Researcher: The target is a YchJ-like middle NTF2-like domain-containing protein from Sphingobacterium: MIKANDACPCCSGSAFSECCQLIHLSPAKAQTAEALMRARYSAFATADIDFLYNTYHPTTKRFQNKNSIRQWAMENKWMQLVILKSTIHTVEFEAHYLDANMEVQVHHEKSTFKKQGELWYYVDGH

The starting antibody Fv, numbered sequentially along each chain, is: VH: QVQLVQSGAEVKKPGSSVKVSCKASGYTFTDAYWEWVRQAPGQGLEWMGIIAPKDGYTDYNQRFKGRVTITADESTSTAYMELSSLRSEDTAVYYCARSDTDESDILELWGQGTLVTVSS VL: DIVMTQTPLSLSVTPGQPASISCRSSQSRFTKYGRTPLHWYLQKPGQSPQLLIYEASNRASGVPDRFSGSGSGTDFTLKISRVEAEDVGVYYCMQSVQSPLTFGQGTKLEIK

The two are predicted to dock like this:
């Protein structure tokens, strides 16, 4: 369980309460694609499934399964986020975690984001 | 128990439009996705489109581009599908289906279907 | 569009015997988080379709354990270990990987 004064899971170097927790409480505070990406990683680490689901862009949200997202978030131990490259609409990163078998895994993704109104949304990744 | 009750069968002439309703009971209308699927006589199932009332999002099968409109009325917990410029090939049973936001890509609950017959 | 191909399109089975229905997707990739958004529906005569199996292998509520699903990648199978008279109808696989949602052609199961 991540406490407010703990280092933010997103590896920004800030406390959770001063970093991704602000965005979890108010999504509009994510001012860039990278800020949303970091907040989404922290949401996996804290099992905030509603934040993960509701920050999907509507075009991709309908294909998501909240129970599957919950299972994946809770079965893995999230260890580190490494941002490789950020642009206005993309973030390339590695997520390091222990899977259900306690084996170290690295998830590499180039994620695409869109801003609609005042909110950033995660579209998809590959 | 949750039910989806659709409007009754209709007979239409080519070139006209039909609007089928789907009323939900026992569930929060906006916490779900409402989808439409049709089935021509003796044929398989064809997805038509979706509305997410909470987001205002709609998406349509490109096959029906410009002819299908899906809407929702939160006050009556009713979704609608309107198909315009009807042809004889549009003769089919039209189903509404619902998915929960927890399982949003799974059509768990279906209406009873509405037969629309298009003939001259 | 993703094309879902079912085989066989028709199946006649003696009560108590097993049945197997295959579904093949034209697309090899399925979504992240380990999900397999491939679902099976049964449409009994005169009825609306009903969910039978979701995510390739999970039985929907109230579905007997004689029904099972398996598969990954592009190839999926629905099995009925002992066919009963109430199992007659048309079985459809459906993909929910991308828009538009698409169904297989259907497999009509009849009692011999």
């Amino acid at each position: 369980m991540i406490k407010a004064n703990d280092a933010c899971p997103c590896c920004s170097g800030s406390a959770f309460s001063e970093c991704c927790q602000l965005i979890h409480l108010s999504p509009a505070k994510a001012q860039t694609a990278e800020a949303l990406m970091r907040a989404r990683y922290s949401a996996f680490a804290t099992a905030d499934i509603d934040f993960l689901y509701n920050t999907y862009h509507p075009t991709t949200k309908r294909f998501q399964n909240k129970n599957s997202i919950r299972q994946w978030a809770m079965e893995n131990k999230w260890m580190q986020l490494v941002i490789l490259k950020s642009t206005i609409h993309t973030v390339e990163f590695e997520a390091h975690y222990l899977d259900a078998n306690m084996e170290v895994q690295v998830h590499h993704e180039k994620s695409t984001f869109k801003k609609q109104g005042e909110l950033w949304y995660y579209v998809d990744g590959h | 128990q949750v039910q989806l009750v659709q409007s009754g069968a209709e007979v239409k002439k080519p070139g006209s439009s039909v609007k089928v309703s789907c009323k939900a009971s026992g569930y929060t209308f906006t916490d779900a996705y409402w989808e439409w699927v049709r089935q021509a006589p003796g044929q398989g199932l064809e997805w038509m489109g979706i509305i997410a009332p909470k987001d205002g999002y709609t998406d349509y099968n490109q096959r029906f581009k410009g002819r299908v409109t899906i809407t929702a009325d939160e006050s009556t917990s009713t979704a609608y599908m309107e198909l315009s410029s009807l042809r004889s090939e549009d003769t089919a049973v039209y189903y509404c289906a619902r998915s929960d936001t927890d399982e949003s890509d799974i059509l768990e609950l279906w209406g009873q279907g509405t037969l629309v017959t298009v003939s001259s | 569009d993703i094309v879902m191909t079912q085989t066989p399109l028709s199946l006649s089975v003696t009560p108590g015997q097993p049945a197997s229905i295959s579904c093949r997707s034209s697309q090899s990739r399925f979504t992240k988080y380990g999900r397999t958004p491939l679902h099976w529906y049964l449409q009994k005569p005169g009825q609306s379709p009903q969910l039978l199996i979701y995510e390739a292998s999970n039985r929907a509520s109230g579905v007997p354990d004689r029904f099972s699903g398996s598969g990954s990648g592009t190839d999926f199978t629905l099995k009925i270990s002992r066919v009963e008279a109430e199992d007659v109808g048309v079985y459809y696989c459906m993909q929910s990987v991308q828009s538009p949602l698409t169904f297989g052609q259907g497999t009509k199961l009849e009692i011999k």

Modeller: All structures and changes in binding here are predictions, not measurements.

Researcher: The first mutant combines VH Y33D and VL Y33D. VH Tyr33 hydrogen-bonds to target Tyr53 and rests against Arg62; VL Tyr33 nestles against target Phe44, Ile69 and Trp72 and hydrogen-bonds to Tyr56. What happens?

Modeller: It greatly underperforms the start in silico, and no reliable pose emerges. Aspartate probably suits that hydrophobic patch poorly, though either replacement could be responsible.

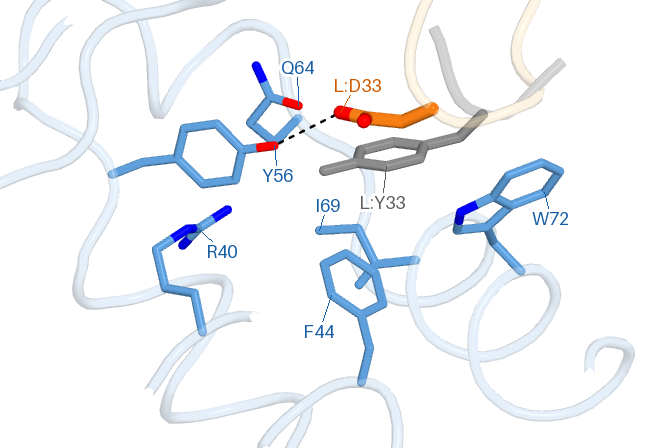
VL Y33D (old side chain gray, new orange) is shown with target Phe44, Tyr56, Ile69 and Trp72 (blue). Dashes in these pictures mark polar contacts in a single prediction; a bond that most other predictions lack is treated as absent in the text.

Researcher: What about VH E103D with VL V97K? The glutamate hydrogen-bonds to target Asn67, and the valine grazes target Phe63.

Modeller: The pair is predicted to destabilize the complex. Without a dependable pose, I can only suspect aspartate's shorter reach or lysine's charge beside an aromatic ring.

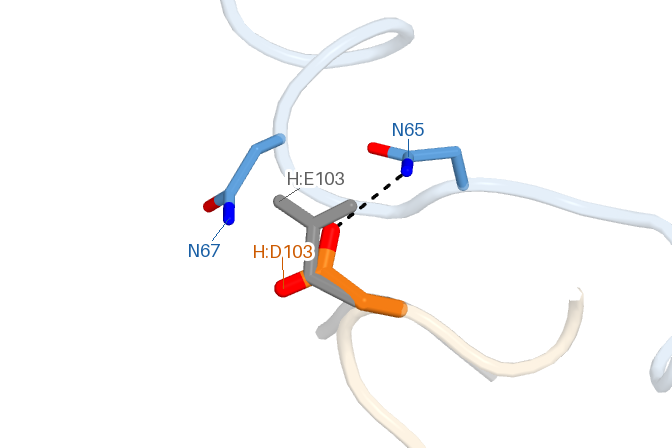
VH E103D appears with target Asn65 and Asn67.

Researcher: And VH Y33E with VH T101R? Both original residues contact target Tyr53, and the tyrosine also meets target Arg62.

Modeller: This mutant falls far behind in silico, with no trustworthy pose. The new arginine might be repelled by target Lys66, but its effect is not isolated.

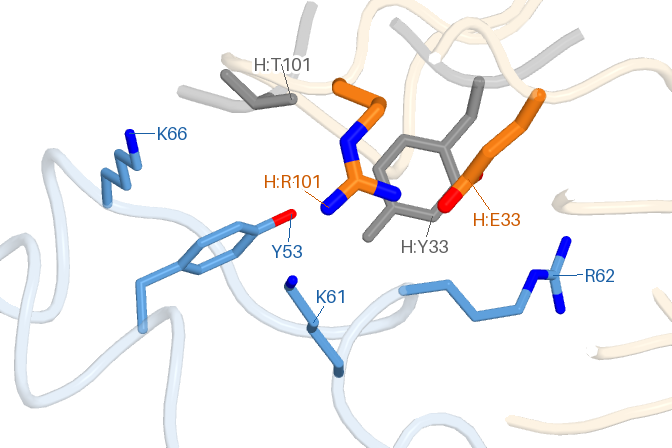
VH Y33E and T101R are drawn with target Tyr53, Lys61, Arg62 and Lys66.

Researcher: VL Ser99 brushes target Phe63. What does VL S99G do?

Modeller: Predicted binding is essentially unchanged, so serine stays. Glycine makes the same glancing contact, suggesting the hydroxyl adds little.

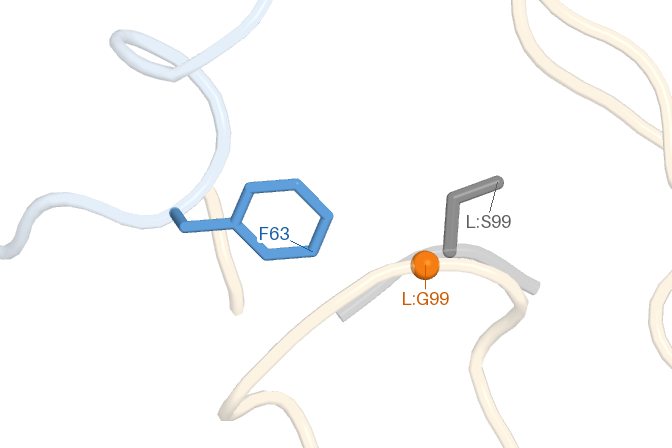
VL S99G is shown beside target Phe63.

Researcher: VL Leu101 lies against that same ring. How does VL L101K fare?

Modeller: It is predicted to destabilize the complex severely. The pose is uncertain, but lysine would probably pay heavily for shedding water where leucine makes a nonpolar contact.

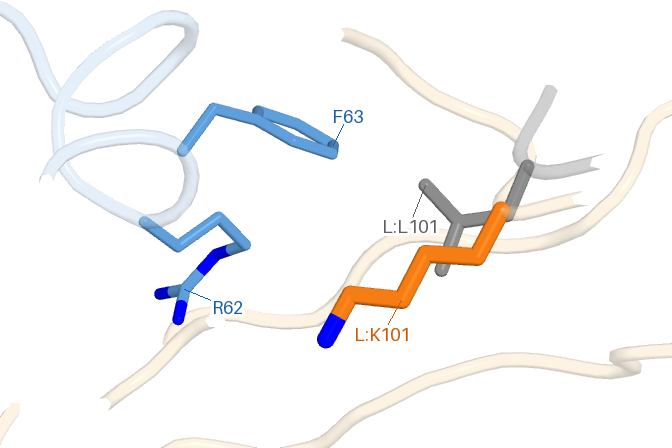
VL L101K appears with target Arg62 and Phe63.

Researcher: Next is VH D105W with VL K32N. The aspartate skims target Arg62, Phe63 and Gln64; the lysine forms a salt bridge with target Glu109 and hydrogen-bonds to Tyr122.

Modeller: It underperforms in silico. Tryptophan presses against target Arg62 and Phe63, while asparagine loses both of lysine's bonds. The pose shifts, perhaps to accommodate the larger ring, costing VH Tyr33 its contacts and VH Asp55 its salt bridge to target Lys61.

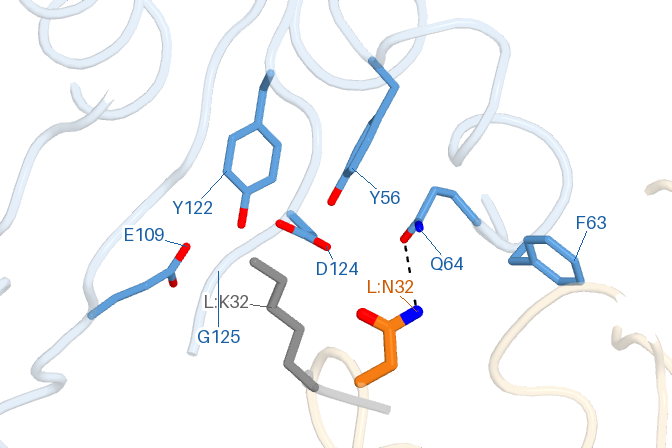
VL K32N is drawn with target Phe63, Gln64, Glu109 and Tyr122.

Researcher: What of VL Y33R with VL R35Y? The tyrosine covers the hydrophobic patch; the arginine hydrogen-bonds to target Phe63's backbone and touches Asn65 and Ser68.

Modeller: A less stable complex is predicted. VL Arg33 keeps target Trp72 and reaches His107 but abandons Phe44, Ile69 and Tyr56, while VL Tyr35 lacks the backbone bond. Those losses probably outweigh the gains.

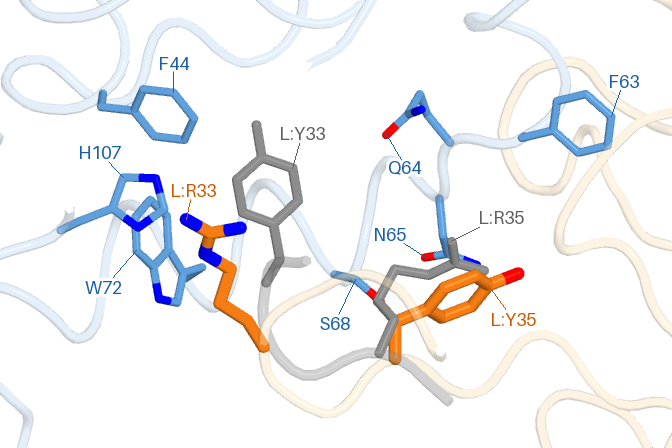
VL Y33R and R35Y appear with target Phe44, Phe63, Asn65, Ser68, Trp72 and His107.

Researcher: Still from the start, consider VH E103Y with VL K32Q. The glutamate bonds to target Asn67, the lysine to target Glu109 and Tyr122.

Modeller: This outperforms the start in silico and becomes the working design. Tyrosine leans on target Asn67, and glutamine hydrogen-bonds to target Tyr56 and Tyr122. Target Lys66 trades a salt bridge with VH Asp102 for hydrogen bonds with VH Thr101. The new bonds may compensate for the lost charge pairs, but neither replacement can be credited alone.

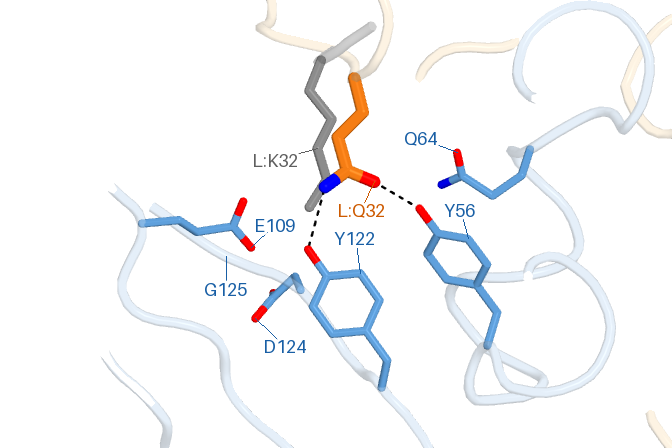
VL K32Q is shown with target Tyr56, Glu109 and Tyr122.

Researcher: VH Asp105 now sits against target Phe63 and hydrogen-bonds to Asn65. What follows from VH D105T?

Modeller: A large predicted destabilization. Threonine keeps the packing but loses the hydrogen bond, and VH Thr101's bonds to target Lys66 disappear. Despite gains elsewhere, CDR-H3 may be less well positioned.

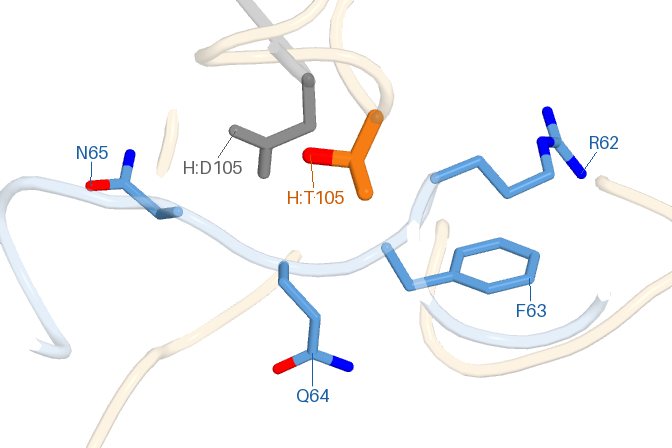
VH D105T appears with target Phe63 and Asn65.

Researcher: And VH D102E? The aspartate now has a backbone hydrogen bond with target Asn67 and a salt bridge with Arg70.

Modeller: It is predicted to stabilize the complex and joins the working design. Glutamate keeps both interactions, adds another bond to target Asn67's backbone and lies against Lys66. The extra methylene likely provides reach without sacrificing charge.

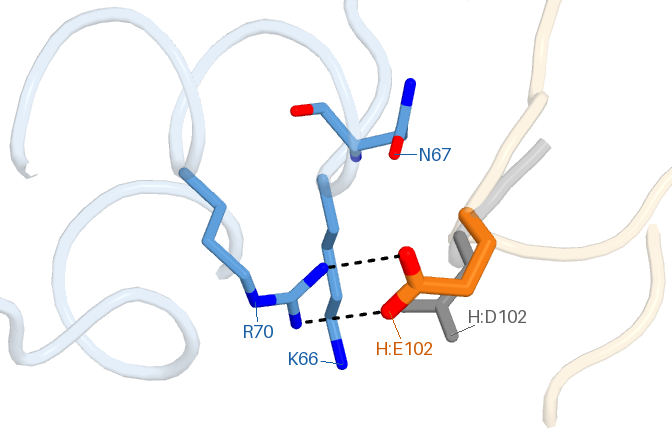
VH D102E is drawn with target Lys66, Asn67 and Arg70.

Researcher: Suppose VH Y103E accompanies VH S104P. The tyrosine touches target Asn67; the serine hydrogen-bonds to target Tyr53, Arg62 and Gln64.

Modeller: The mutant badly underperforms the working design in silico. Glutamate regains its bond to target Asn67, but proline, lacking a hydroxyl and backbone NH, loses serine's bonds. VH Tyr33 and Glu35 also lose their hold on target Arg62. That disrupted network is a plausible cause, though the reversion may contribute.

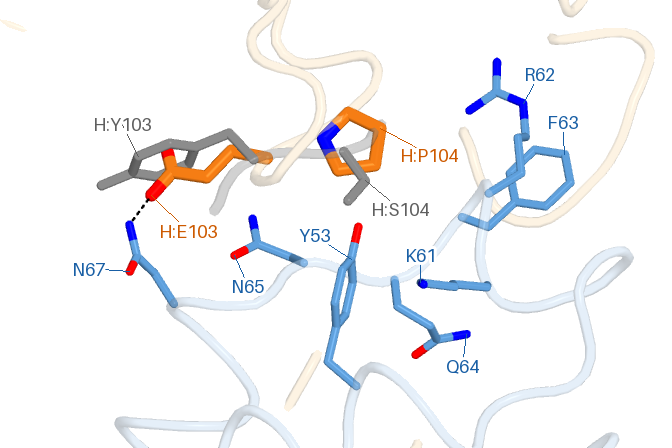
VH S104P and Y103E appear with target Tyr53, Arg62, Gln64 and Asn67.

Researcher: What if VH D105T comes with VL S99W? The aspartate contacts target Phe63 and Asn65, while the serine only just reaches Phe63.

Modeller: Predicted stability drops sharply. Tryptophan hydrogen-bonds to target Thr59's backbone and covers Arg62 and Phe63, but threonine again misses Asn65. Given its result alone, VH D105T probably drives the loss.

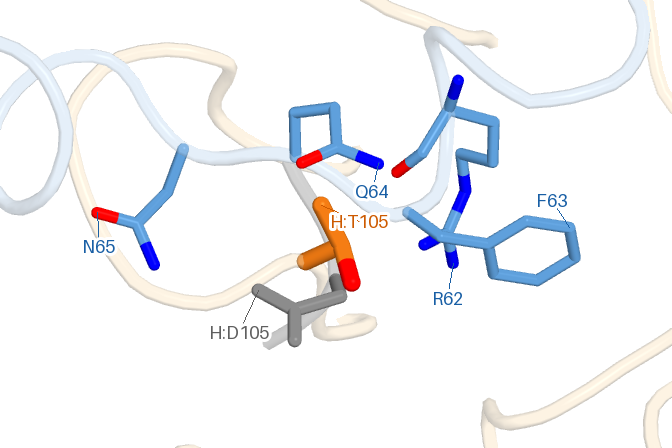
VH D105T is shown with target Arg62, Phe63, Gln64 and Asn65.

Researcher: How about VH T101E with VL F30P? The threonine touches target Tyr53 and hydrogen-bonds to Lys66; the phenylalanine has no lasting target contact.

Modeller: Together they outperform the working design in silico, and both are kept. Glutamate preserves the packing and backbone bond while forming a salt bridge with target Lys66. Charge pairing may help, as might proline stiffening CDR-L1 without touching the target; their shares are unknown.

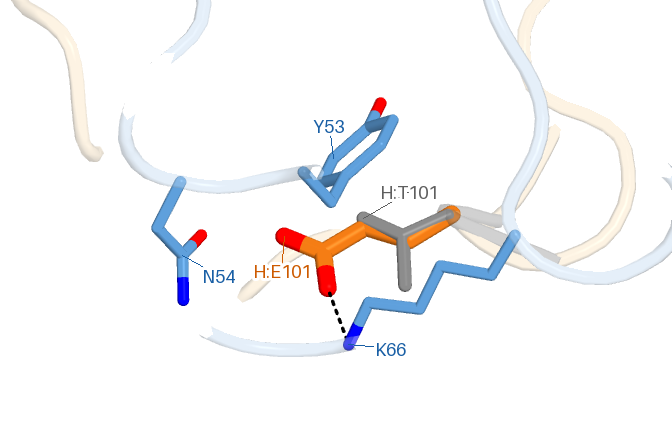
VH T101E appears with target Tyr53, Asn54 and Lys66.

Researcher: VH Thr28 makes no persistent target contact. What does VH T28S change?

Modeller: Predicted binding stays level, and threonine remains. Serine does not engage the target either, which probably explains it.

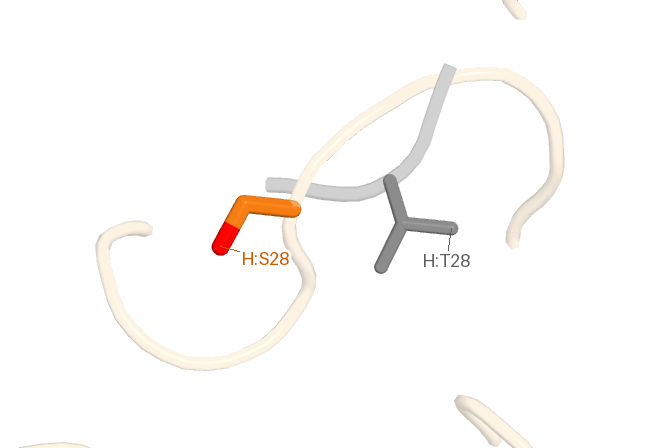
VH T28S is shown with no target residue close enough to draw.

Researcher: And VH Y33N with VL Q98L? The tyrosine still contacts target Tyr53 and Arg62; the glutamine grazes target Phe63.

Modeller: It roughly ties the working design in silico and is not adopted. Asparagine loses the tyrosine's contacts, leucine remains peripheral, and VH Tyr57 picks up target Arg62. The contacts do not fully explain the tie, but they suggest this ring is dispensable here. The earlier losses involving VH Tyr33 may reflect acidic side chains or the accompanying replacements.

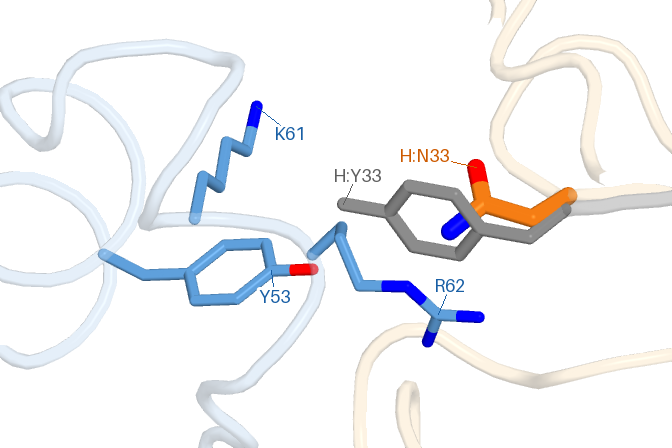
VH Y33N is drawn with target Tyr53, Lys61 and Arg62.

Researcher: What about VH T30I, where threonine has no consistent target contact?

Modeller: The effect is neutral in silico, so the working design stands. Isoleucine likewise finds no stable partner, presumably leaving the interface undisturbed.

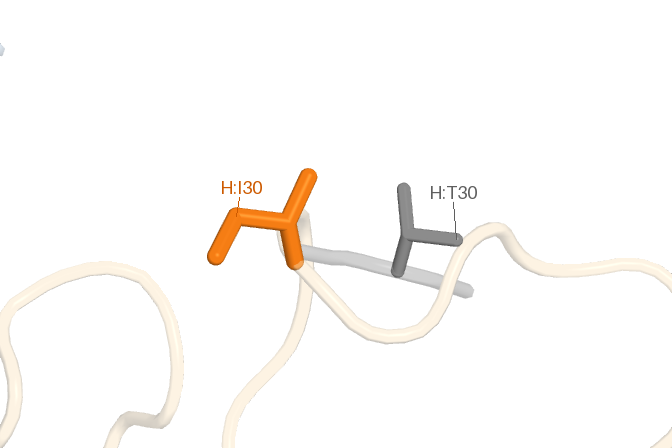
VH T30I appears with no target residue in drawing range.

Researcher: Which design comes out best overall?

Modeller: The one carrying VH T101E, D102E and E103Y with VL F30P and K32Q. It far outperforms the start in silico, with a confidently predicted interface: VH: QVQLVQSGAEVKKPGSSVKVSCKASGYTFTDAYWEWVRQAPGQGLEWMGIIAPKDGYTDYNQRFKGRVTITADESTSTAYMELSSLRSEDTAVYYCARSDEEYSDILELWGQGTLVTVSS VL: DIVMTQTPLSLSVTPGQPASISCRSSQSRPTQYGRTPLHWYLQKPGQSPQLLIYEASNRASGVPDRFSGSGSGTDFTLKISRVEAEDVGVYYCMQSVQSPLTFGQGTKLEIK

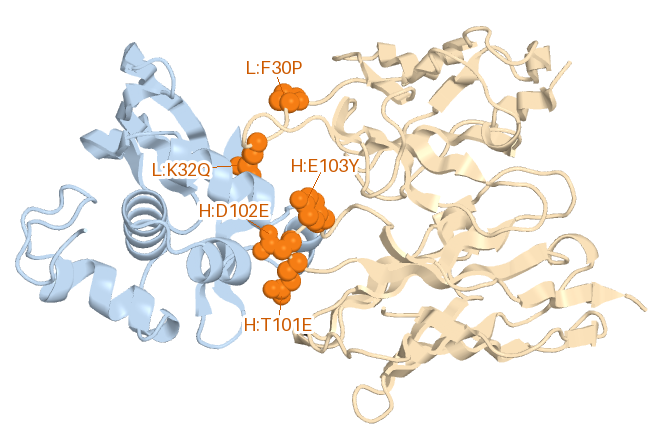
The final complex shows the target in pale blue and the binder in pale orange, with side chains that differ from the start as orange spheres.

Researcher: So what does this target want from a binder?

Modeller: The predictions favor glutamates at VH 101 and 102, facing target Lys66 and Arg70, followed by VH Tyr103 against target Asn67, a hydrogen-bonding VH Ser104 and a retained VH Asp105. VH Glu35 and Asp55 pair with target Arg62 and Lys61, while VH Ile50 and Tyr57 supply packing.

They also favor an aromatic VL Tyr33 on target Phe44, Ile69 and Trp72, hydrogen bonds from VL Gln32 and Arg35, and a nonpolar VL Leu101. They argue against lysine at VL 101 and threonine at VH 105 and, less certainly because the replacements come in pairs, against proline at VH 104, acids at VH 33 and charge at VL 33.